Side-chain changes in a minibinder against a cyanophage baseplate protein

The target is the cyanophage baseplate Pam3 plug gp18 domain-containing protein, or possibly one domain of it: MQSKKRLDGERMEAIKFNDANDIVTKVVLDNVQYRIRLTWNAVGEFWTLHLWDNDKKPLCCNLKIVPNFPLLMNHHRPGIPSGELIVLTDLEKITRSSFSNGAASLIYVTEAEFYGETV

The starting design is a minibinder of 67 residues: PSEKEKKLLKKIIETYHKSKELLEEFQEKLKEKYGEENFERAIEKLEEESNKINENMAEFFKELMKQ

Here is the predicted structure of the unmutated complex.
């Protein structure tokens, strides 16, 4: 059961942005389908993440992507996945090419694994 | 799933728990120094500046990750 969600969370290896500043992909988090949109802000030089449900209703908007930070930490409420979305990287700063070249990866970590007493 | 990624994730989880402890200690020191009524008033003002708080939390977390 957890390995299935981990495989879905490894979608960040399938997220490639060779020449796009804006991309939407479908993901399965906790066995529920969502849509994630990544948008590059060329002026500020950062990515933002938007989370929508499968009906394209916005759940979280304008989450600034920061390396190795639990992006949903302050946004938990009904309808939002209970775990965490994290961009894993060794980079101090994520660039426009970091997702497409594999230097940064978006993963999902379940509630039990991130917030549980034992991991 | 690489061992490097597993180690990084473990550090992220530990950093989250440490940041929570430090934030709670900071809030308790503010309550002790200013009293509970003044603390609640200060929190209300900080919530009006929520975008700055979120940016500061991310920078704080980033610094803890460097340890």
């Amino acid at each position: 059961m957890q390995s299935k969600k981990r495989l879905d969370g490894e979608r960040m290896e399938a997220i490639k942005f060779n020449d796009a500043n804006d991309i939407v992909t479908k993901v399965v988090l906790d066995n529920v389908q969502y849509r994630i949109r990544l948008t590059w802000n060329a002026v500020g030089e950062f990515w933002t993440l938007h989370l929508w449900d499968n009906d394209k209703k916005p759940l979280c908007c304008n989450l600034k992507i920061v390396p190795n930070f639990p992006l949903l930490m302050n946004h938990h409420r009904p309808g939002i996945p209970s775990g965490e979305l994290i961009v894993l990287t060794d980079l101090e700063k994520i660039t426009r090419s970091s997702f497409s070249n594999g230097a940064a990866s978006l993963i999902y970590v379940t509630e039990a694994e991130f917030y549980g007493e034992t991991v | 799933p690489s061992e490097k990624e597993k180690k990084l994730l473990k550090k992220i989880i530990e950093t989250y728990h440490k940041s929570k402890e430090l934030l709670e200690e900071f809030q308790e020191k503010l309550k002790e120094k200013y009293g509970e009524e003044n603390f609640e008033r200060a929190i209300e003002k900080l919530e009006e500046e929520s975008n700055k708080i979120n940016e500061n939390m991310a920078e704080f977390f980033k610094e803890l990750m460097k340890q």

The site combines hydrophobic target residues, including Phe69, Met73, Ile86, Leu88, Phe114 and Tyr115, with the acidic Asp90 and Glu92. The binder meets it with two helices joined by a loop. All structures and binding effects described here come from computation rather than measurement. Each candidate alters the best binder so far, called the current lead.

The first candidate changes lysine 6 to tyrosine and phenylalanine 61 to valine. Lys6, in the first helix, has no stable partner, while Phe61, in the second, rests against target Phe69 and Pro70. Predicted binding is far weaker, and the model cannot place the binder reliably. Valine may be too short to replace the ring, although Tyr6 could also contribute.

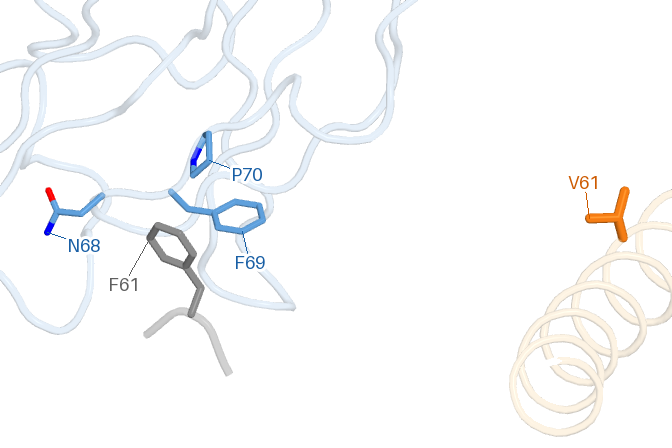
Phenylalanine 61 to valine, overlaid on the earlier pose, with the old side chain gray, the new one orange, and target Asn68, Phe69 and Pro70 blue. Only one of the repeated predictions is pictured each time, with dashes for its possible hydrogen bonds; the description keeps to bonds found in a majority of the models.

Again from the start, the next candidate changes proline 1 to tyrosine and lysine 66 to histidine. Terminal Pro1 makes no lasting contact, whereas Lys66, in the second helix, forms a salt bridge with target Glu92. Predicted affinity is lower. Tyr1 reaches target Met12 and Ile107, but His66 finds no partner, so the added packing may not repay the lost charge pair.

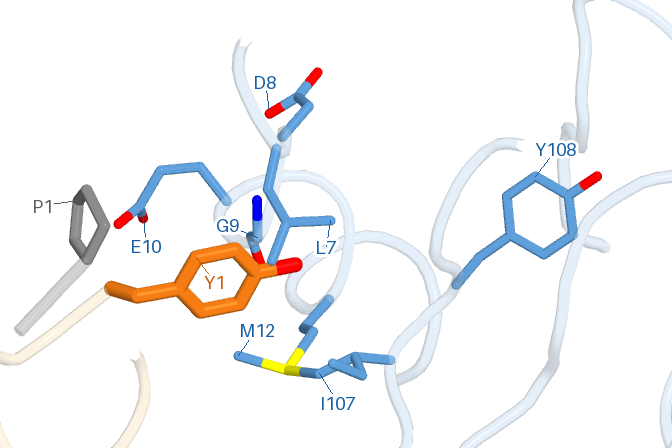
Proline 1 to tyrosine, with target Met12, Ile107 and Tyr108.

Another candidate changes proline 1 to methionine, lysine 7 to glutamate in the first helix, and glutamate 37 to lysine in the loop. None of the original residues holds the target steadily. Predicted binding is about the same, and the current lead stays. Met1 grazes target Arg11, Leu88 and Ile107, and binder Leu9 and His17 gain contacts, apparently to little effect.

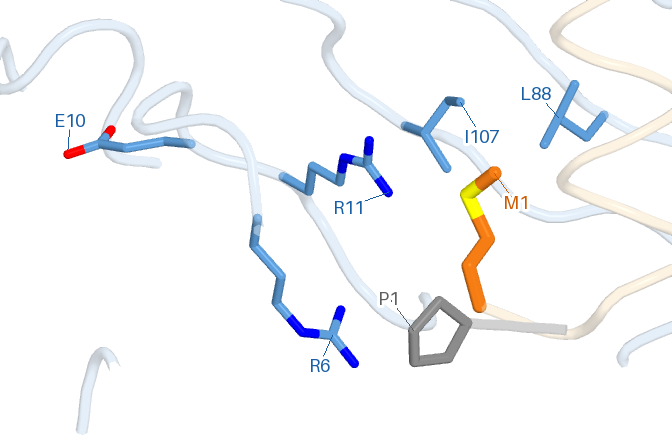
Proline 1 to methionine, with target Arg11, Leu88 and Ile107.

Leucine 9 to valine is paired with lysine 62 to asparagine. Leu9, in the first helix, lies against target Val109, and Lys62, in the second, brushes target Glu92. The modelled interface is neither better nor worse. Val9 meets target Met12 and Leu88, and Asn62 skims target Val66 and Pro67, suggesting that a smaller hydrophobic residue at position 9 can find alternative packing.

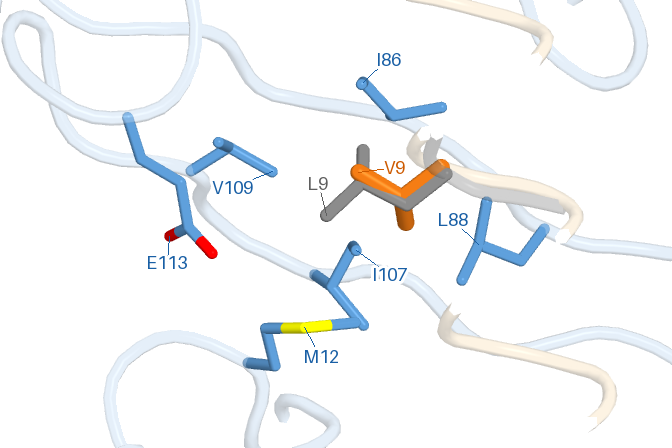
Leucine 9 to valine, with target Met12, Leu88 and Val109.

In the second helix, alanine 58 to leucine accompanies lysine 62 to glutamate. Ala58 sits against target Val66 and Phe69, while Lys62 only just reaches target Glu92. Predicted affinity is essentially unchanged. Leu58 keeps the same partners and Glu62 has none, so the extra bulk seems tolerated without being useful.

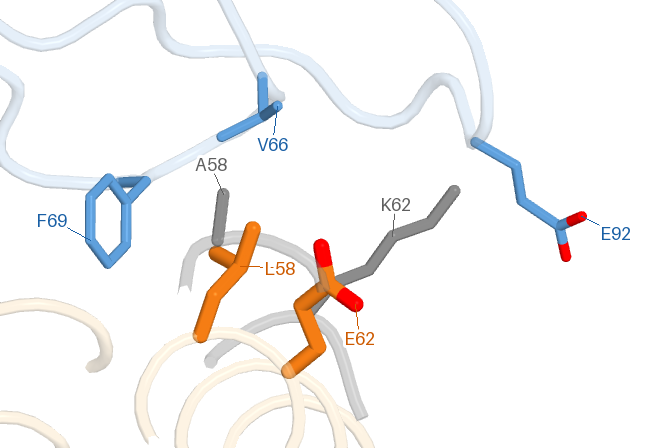
Alanine 58 to leucine and lysine 62 to glutamate, with target Val66, Phe69 and Glu92.

The next changes are lysine 6 to aspartate, isoleucine 13 to proline and methionine 57 to tryptophan. Lys6 has no regular contact, Ile13 leans on target Phe114, and Met57 lightly touches target Phe69 and Met73. By the model, this candidate is far less likely to bind, and its position is uncertain. Proline, lacking a backbone amide hydrogen, plausibly disrupts the first helix, but the other changes may share the blame.

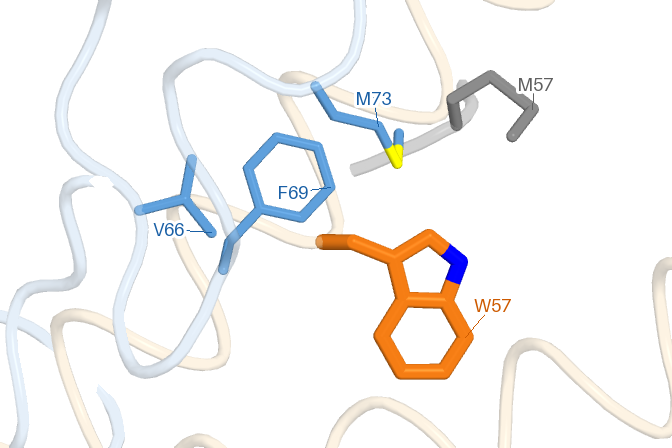
Methionine 57 to tryptophan, overlaid on the earlier pose, with target Val66, Phe69 and Met73.

Isoleucine 12 to glutamine and tyrosine 16 to tryptophan alter successive turns of the first helix. Ile12 contacts target Asn68, Ile86 and Phe114, and Tyr16 contacts target Met73, Phe114 and Tyr115. The modelled interface deteriorates sharply, leaving no dependable arrangement. A polar amide may be costly to bury here, and tryptophan may be too large, but their effects are not separated.

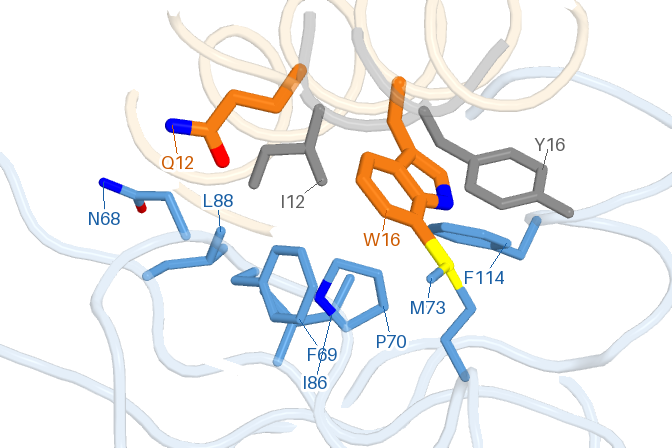
Tyrosine 16 to tryptophan and isoleucine 12 to glutamine, with target Asn68, Met73, Ile86 and Phe114.

A further candidate changes lysine 4 to asparagine, tyrosine 16 to lysine and methionine 65 to glutamine. Lys4 forms a salt bridge with target Asp90, Tyr16 occupies the patch around target Phe114, and Met65 grazes target Asn68. Predicted affinity is far lower, and no trustworthy complex emerges. Both the lost salt bridge and a charge placed among hydrophobic residues are plausible causes.

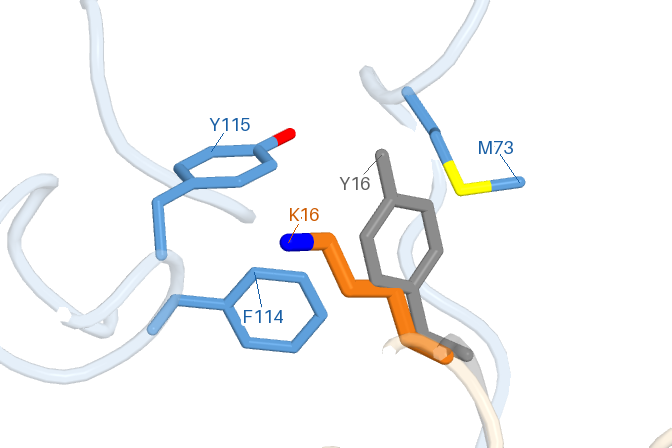
Tyrosine 16 to lysine, with target Met73, Phe114 and Tyr115.

Tyrosine 16 to lysine next appears with glutamate 5 to phenylalanine. Glu5, in the first helix, rests on target Leu88, and Tyr16 has the partners just described. This candidate is predicted to bind far more weakly, again without a reliable placement. The recurrence of Lys16 points to a need for the tyrosine, though neither candidate isolates it.

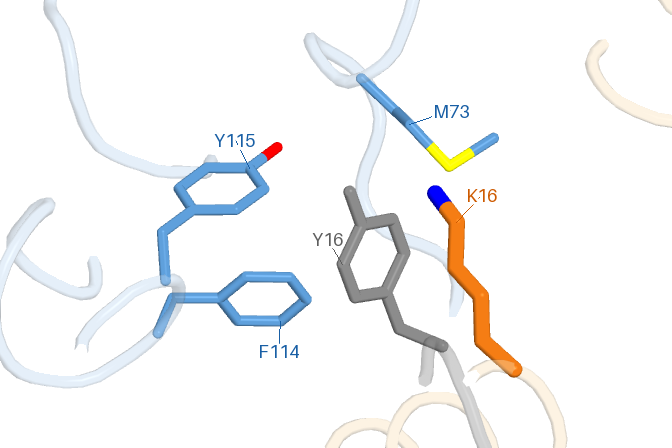
Tyrosine 16 to lysine, overlaid on the earlier pose, with target Met73, Phe114 and Tyr115.

Leucine 22 to lysine, in the first helix, comes with glutamate 47 to glycine, in the loop. Neither original residue has a steady target partner. The modelled interface improves, and this becomes the current lead. Lys22 remains unengaged and Gly47 brushes target Cys61. Elsewhere, binder Glu5 gains a hydrogen bond to target Ser105 and binder Leu9 reaches target Leu88 and Ile107, while binder Phe61 leaves target Pro70. Glycine may let the loop settle differently, but the direct contacts do not explain the gain.

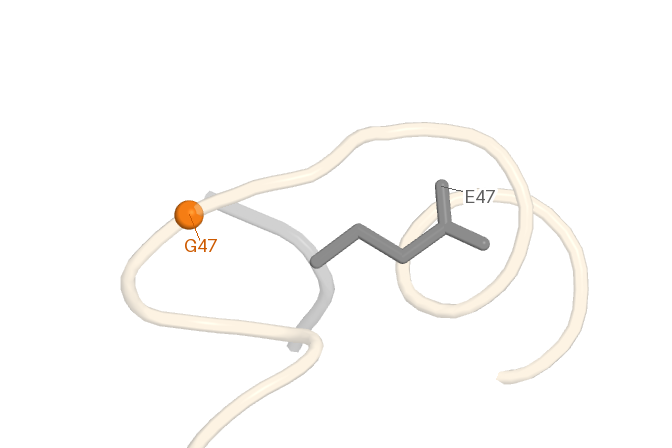
Glutamate 47 to glycine, with the old binder overlaid on the new pose and no target residue near enough to draw.

On this background, isoleucine 13 to tryptophan joins asparagine 51 to lysine. Ile13 touches target Glu113 and Phe114. Asn51, in the second helix, hydrogen-bonds to the backbone of target Asn62 and Lys64. Predicted binding is much weaker, and the model offers no dependable complex. Tryptophan may crowd its neighbours, and lysine is unlikely to reproduce the short amide's bonding geometry.

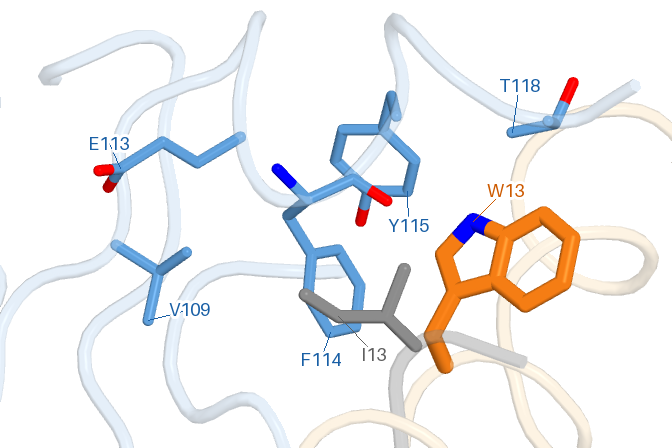
Isoleucine 13 to tryptophan, with target Val109, Glu113 and Phe114.

The following candidate changes isoleucine 13 to leucine and phenylalanine 61 to threonine. Ile13 lies beside target Glu113 and Phe114, and Phe61 against target Phe69. The modelled interface deteriorates. Leu13 retains only target Phe114, Thr61 scarcely reaches target Phe69, and binder Ile12 loses target Ile86. Lost aromatic packing would fit the earlier Val61 result, although leucine's different branching may also matter.

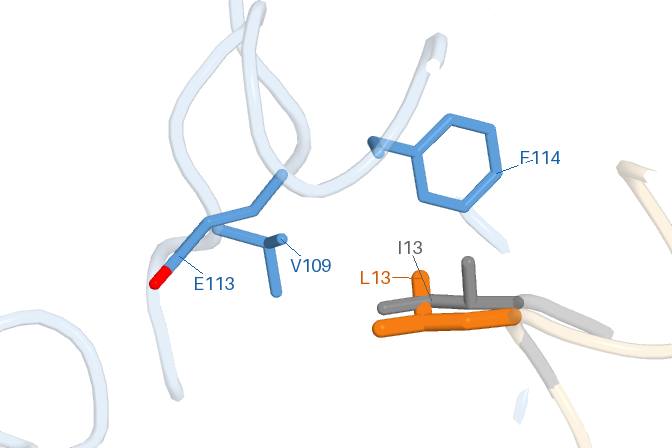
Isoleucine 13 to leucine, with target Val109, Glu113 and Phe114.

Proline 1 to lysine is combined with tyrosine 16 to aspartate. Pro1 now rests on target Met12, and Tyr16 on target Met73, Phe114 and Tyr115. Predicted affinity is much lower. Lys1 merely skims target Gly102, Asp16 keeps only target Phe114, and binder Glu5 loses its hydrogen bond. As with lysine, a charged residue at position 16 probably cannot replace the ring's fit against this hydrophobic patch.

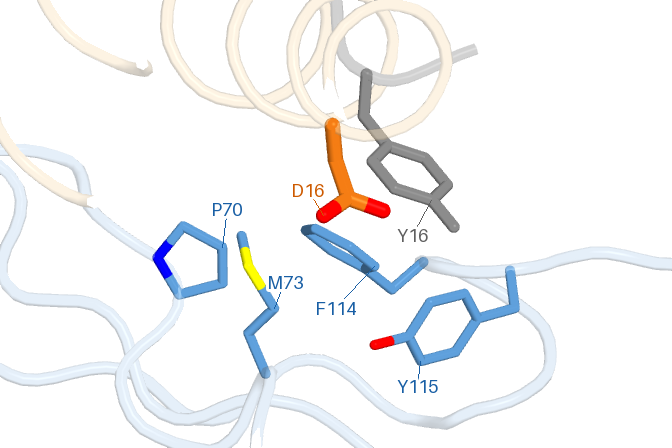
Tyrosine 16 to aspartate, with target Pro70, Met73, Phe114 and Tyr115.

Asparagine 54 to tryptophan and phenylalanine 61 to tryptophan both fall in the second helix. Asn54 hydrogen-bonds to target Asn74 and His75, while Phe61 meets target Phe69. Predicted binding holds level, so neither change is kept. Both tryptophans lie against target Phe69, with Trp54 bonding to the backbone of target Lys64 and Trp61 to that of target Asn68. These gains may simply offset the hydrogen bonds lost at binder positions 51 and 54.

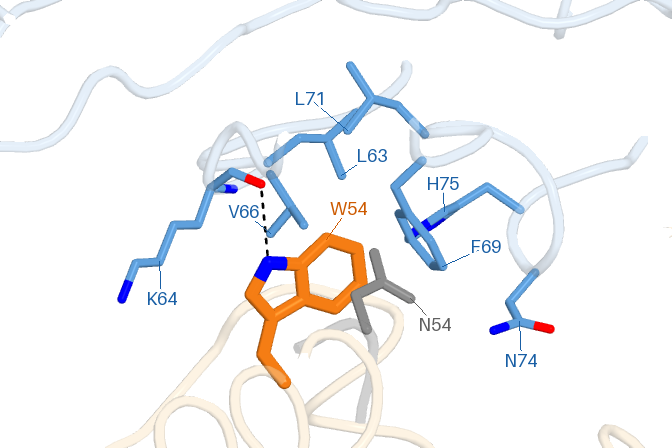
Asparagine 54 to tryptophan, with target Lys64, Val66, Phe69, Asn74 and His75.

Next come isoleucine 43 to leucine and asparagine 54 to aspartate. Ile43, in the loop, touches target Asn74, and Asn54 bonds to target Asn74 and His75. The candidate is predicted to bind more tightly and becomes the current lead. Leu43 keeps its contact and adds a hydrogen bond from its backbone to target His75, while Asp54 preserves its bonds and also presses against that histidine. Closer engagement of this target loop may explain the gain, through either change or both.

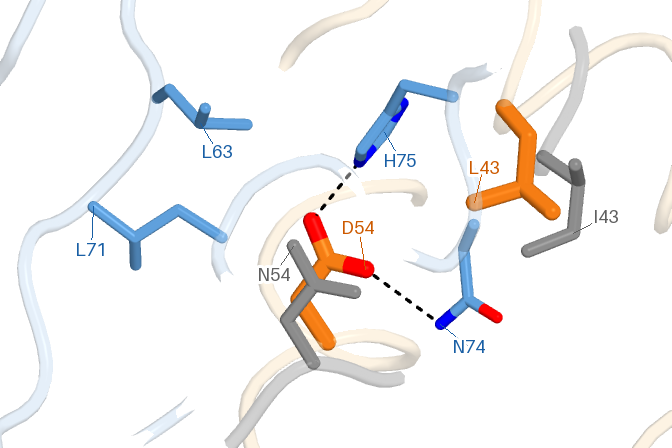
Asparagine 54 to aspartate and isoleucine 43 to leucine, with target Leu63, Asn74 and His75.

Lysine 7 to glutamate is then paired with leucine 43 to alanine. Lys7 has no lasting partner, and Leu43 engages target Asn74 and His75. Predicted affinity hardly moves, leaving the current lead in place. Ala43 grazes target Pro58 and Cys61, while binder Phe39 picks up target Asn74 and binder Arg41 reaches target Cys60 and Asn62. The loop appears to compensate by rearranging.

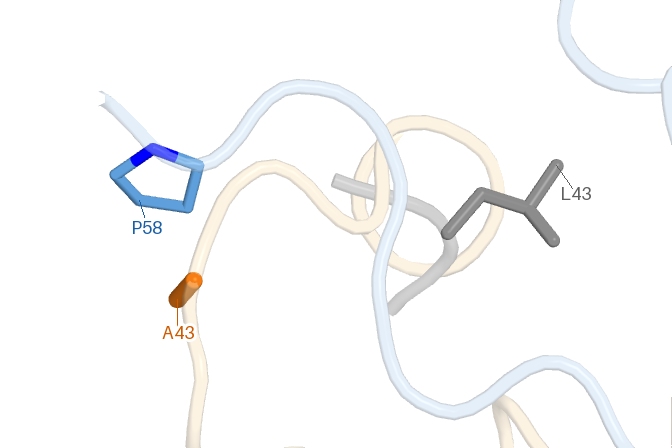
Leucine 43 to alanine, with the old binder overlaid on the new pose beside target Pro58.

Another candidate changes glutamate 25 to lysine, alanine 42 to serine and aspartate 54 to asparagine. Glu25, in the first helix, and Ala42, in the loop, lack stable contacts, whereas Asp54 bonds to target Asn74 and His75. Predicted binding is stronger, and all three changes enter the current lead. Lys25 has no partner, Ser42 brushes target Arg77, and Asn54 keeps the hydrogen bonds. The backbone of binder Arg41 now bonds to target Arg77, and binder Glu44 and Leu46 pair backbone to backbone with target Cys61. This strand-like pairing is a likely source of the gain, though no single change can be credited.

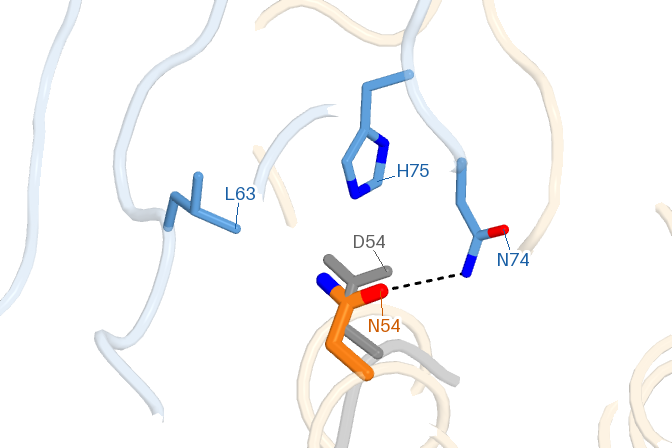
Aspartate 54 to asparagine, with target Leu63, Asn74 and His75.

Leucine 43 to methionine is tried with glutamate 55 to phenylalanine and methionine 57 to leucine. The Leu43 backbone bonds to target Arg77, Glu55 forms a salt bridge with target Lys64, and Met57 lies on target Phe69. By the model, this candidate is less likely to bind. Met43 meets target Cys61 and Leu57 adds target Met73 and Asn74, but Phe55 only skims target Lys64 and Val66. The salt bridge and the backbone bonds to target Cys61 and Arg77 disappear, probably outweighing the added packing.

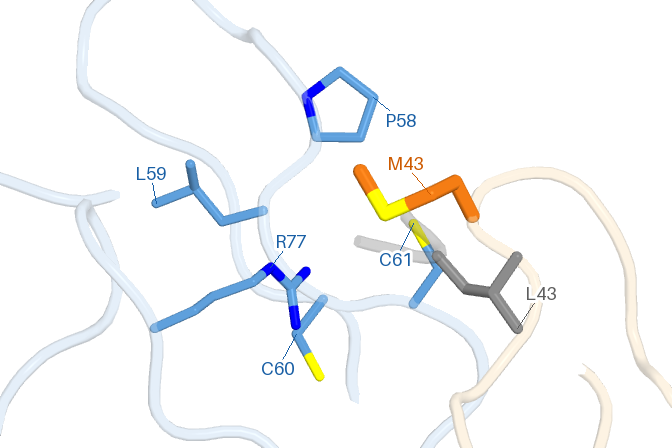
Leucine 43 to methionine, with the old binder overlaid on the new pose near target Pro58, Cys61 and Arg77.

The best design overall carries leucine 22 to lysine, glutamate 25 to lysine, alanine 42 to serine, isoleucine 43 to leucine and glutamate 47 to glycine, with Asn54 restored. Its interface is modelled with confidence, and its predicted binding is far stronger than at the start.

Its sequence is: PSEKEKKLLKKIIETYHKSKEKLEKFQEKLKEKYGEENFERSLEKLGEESNKINENMAEFFKELMKQ

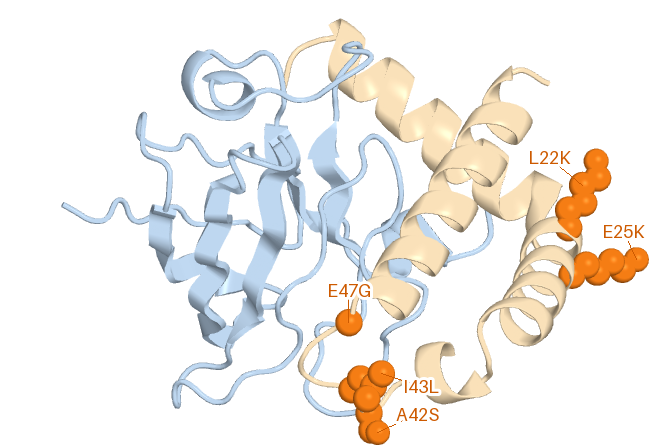
The final complex, with the target pale blue, the binder pale orange and side chains that differ from the start as orange spheres.

The predictions favor a first helix that presents aliphatic side chains at positions 8, 9, 12 and 13, and tyrosine at 16, to the target surface around Ile86, Leu88 and Phe114, with binder Lys4 facing target Asp90. In the second helix, they favor an aromatic residue at 61 against target Phe69, short hydrogen-bonding side chains at 51 and 54, and an acid at 55 opposite target Lys64, although 54 and 58 can accept more bulk. Every predicted gain includes a change in the connecting loop, whose backbone ultimately bonds to target Cys61 and Arg77.

Because the changes come in groups, the cautions are inferences. The predictions argue against charge at binder position 16, polarity at 12, proline or great bulk at 13, lysine at 51 and small residues at 61, and against trading the loop's backbone hydrogen bonds for more hydrophobic contact.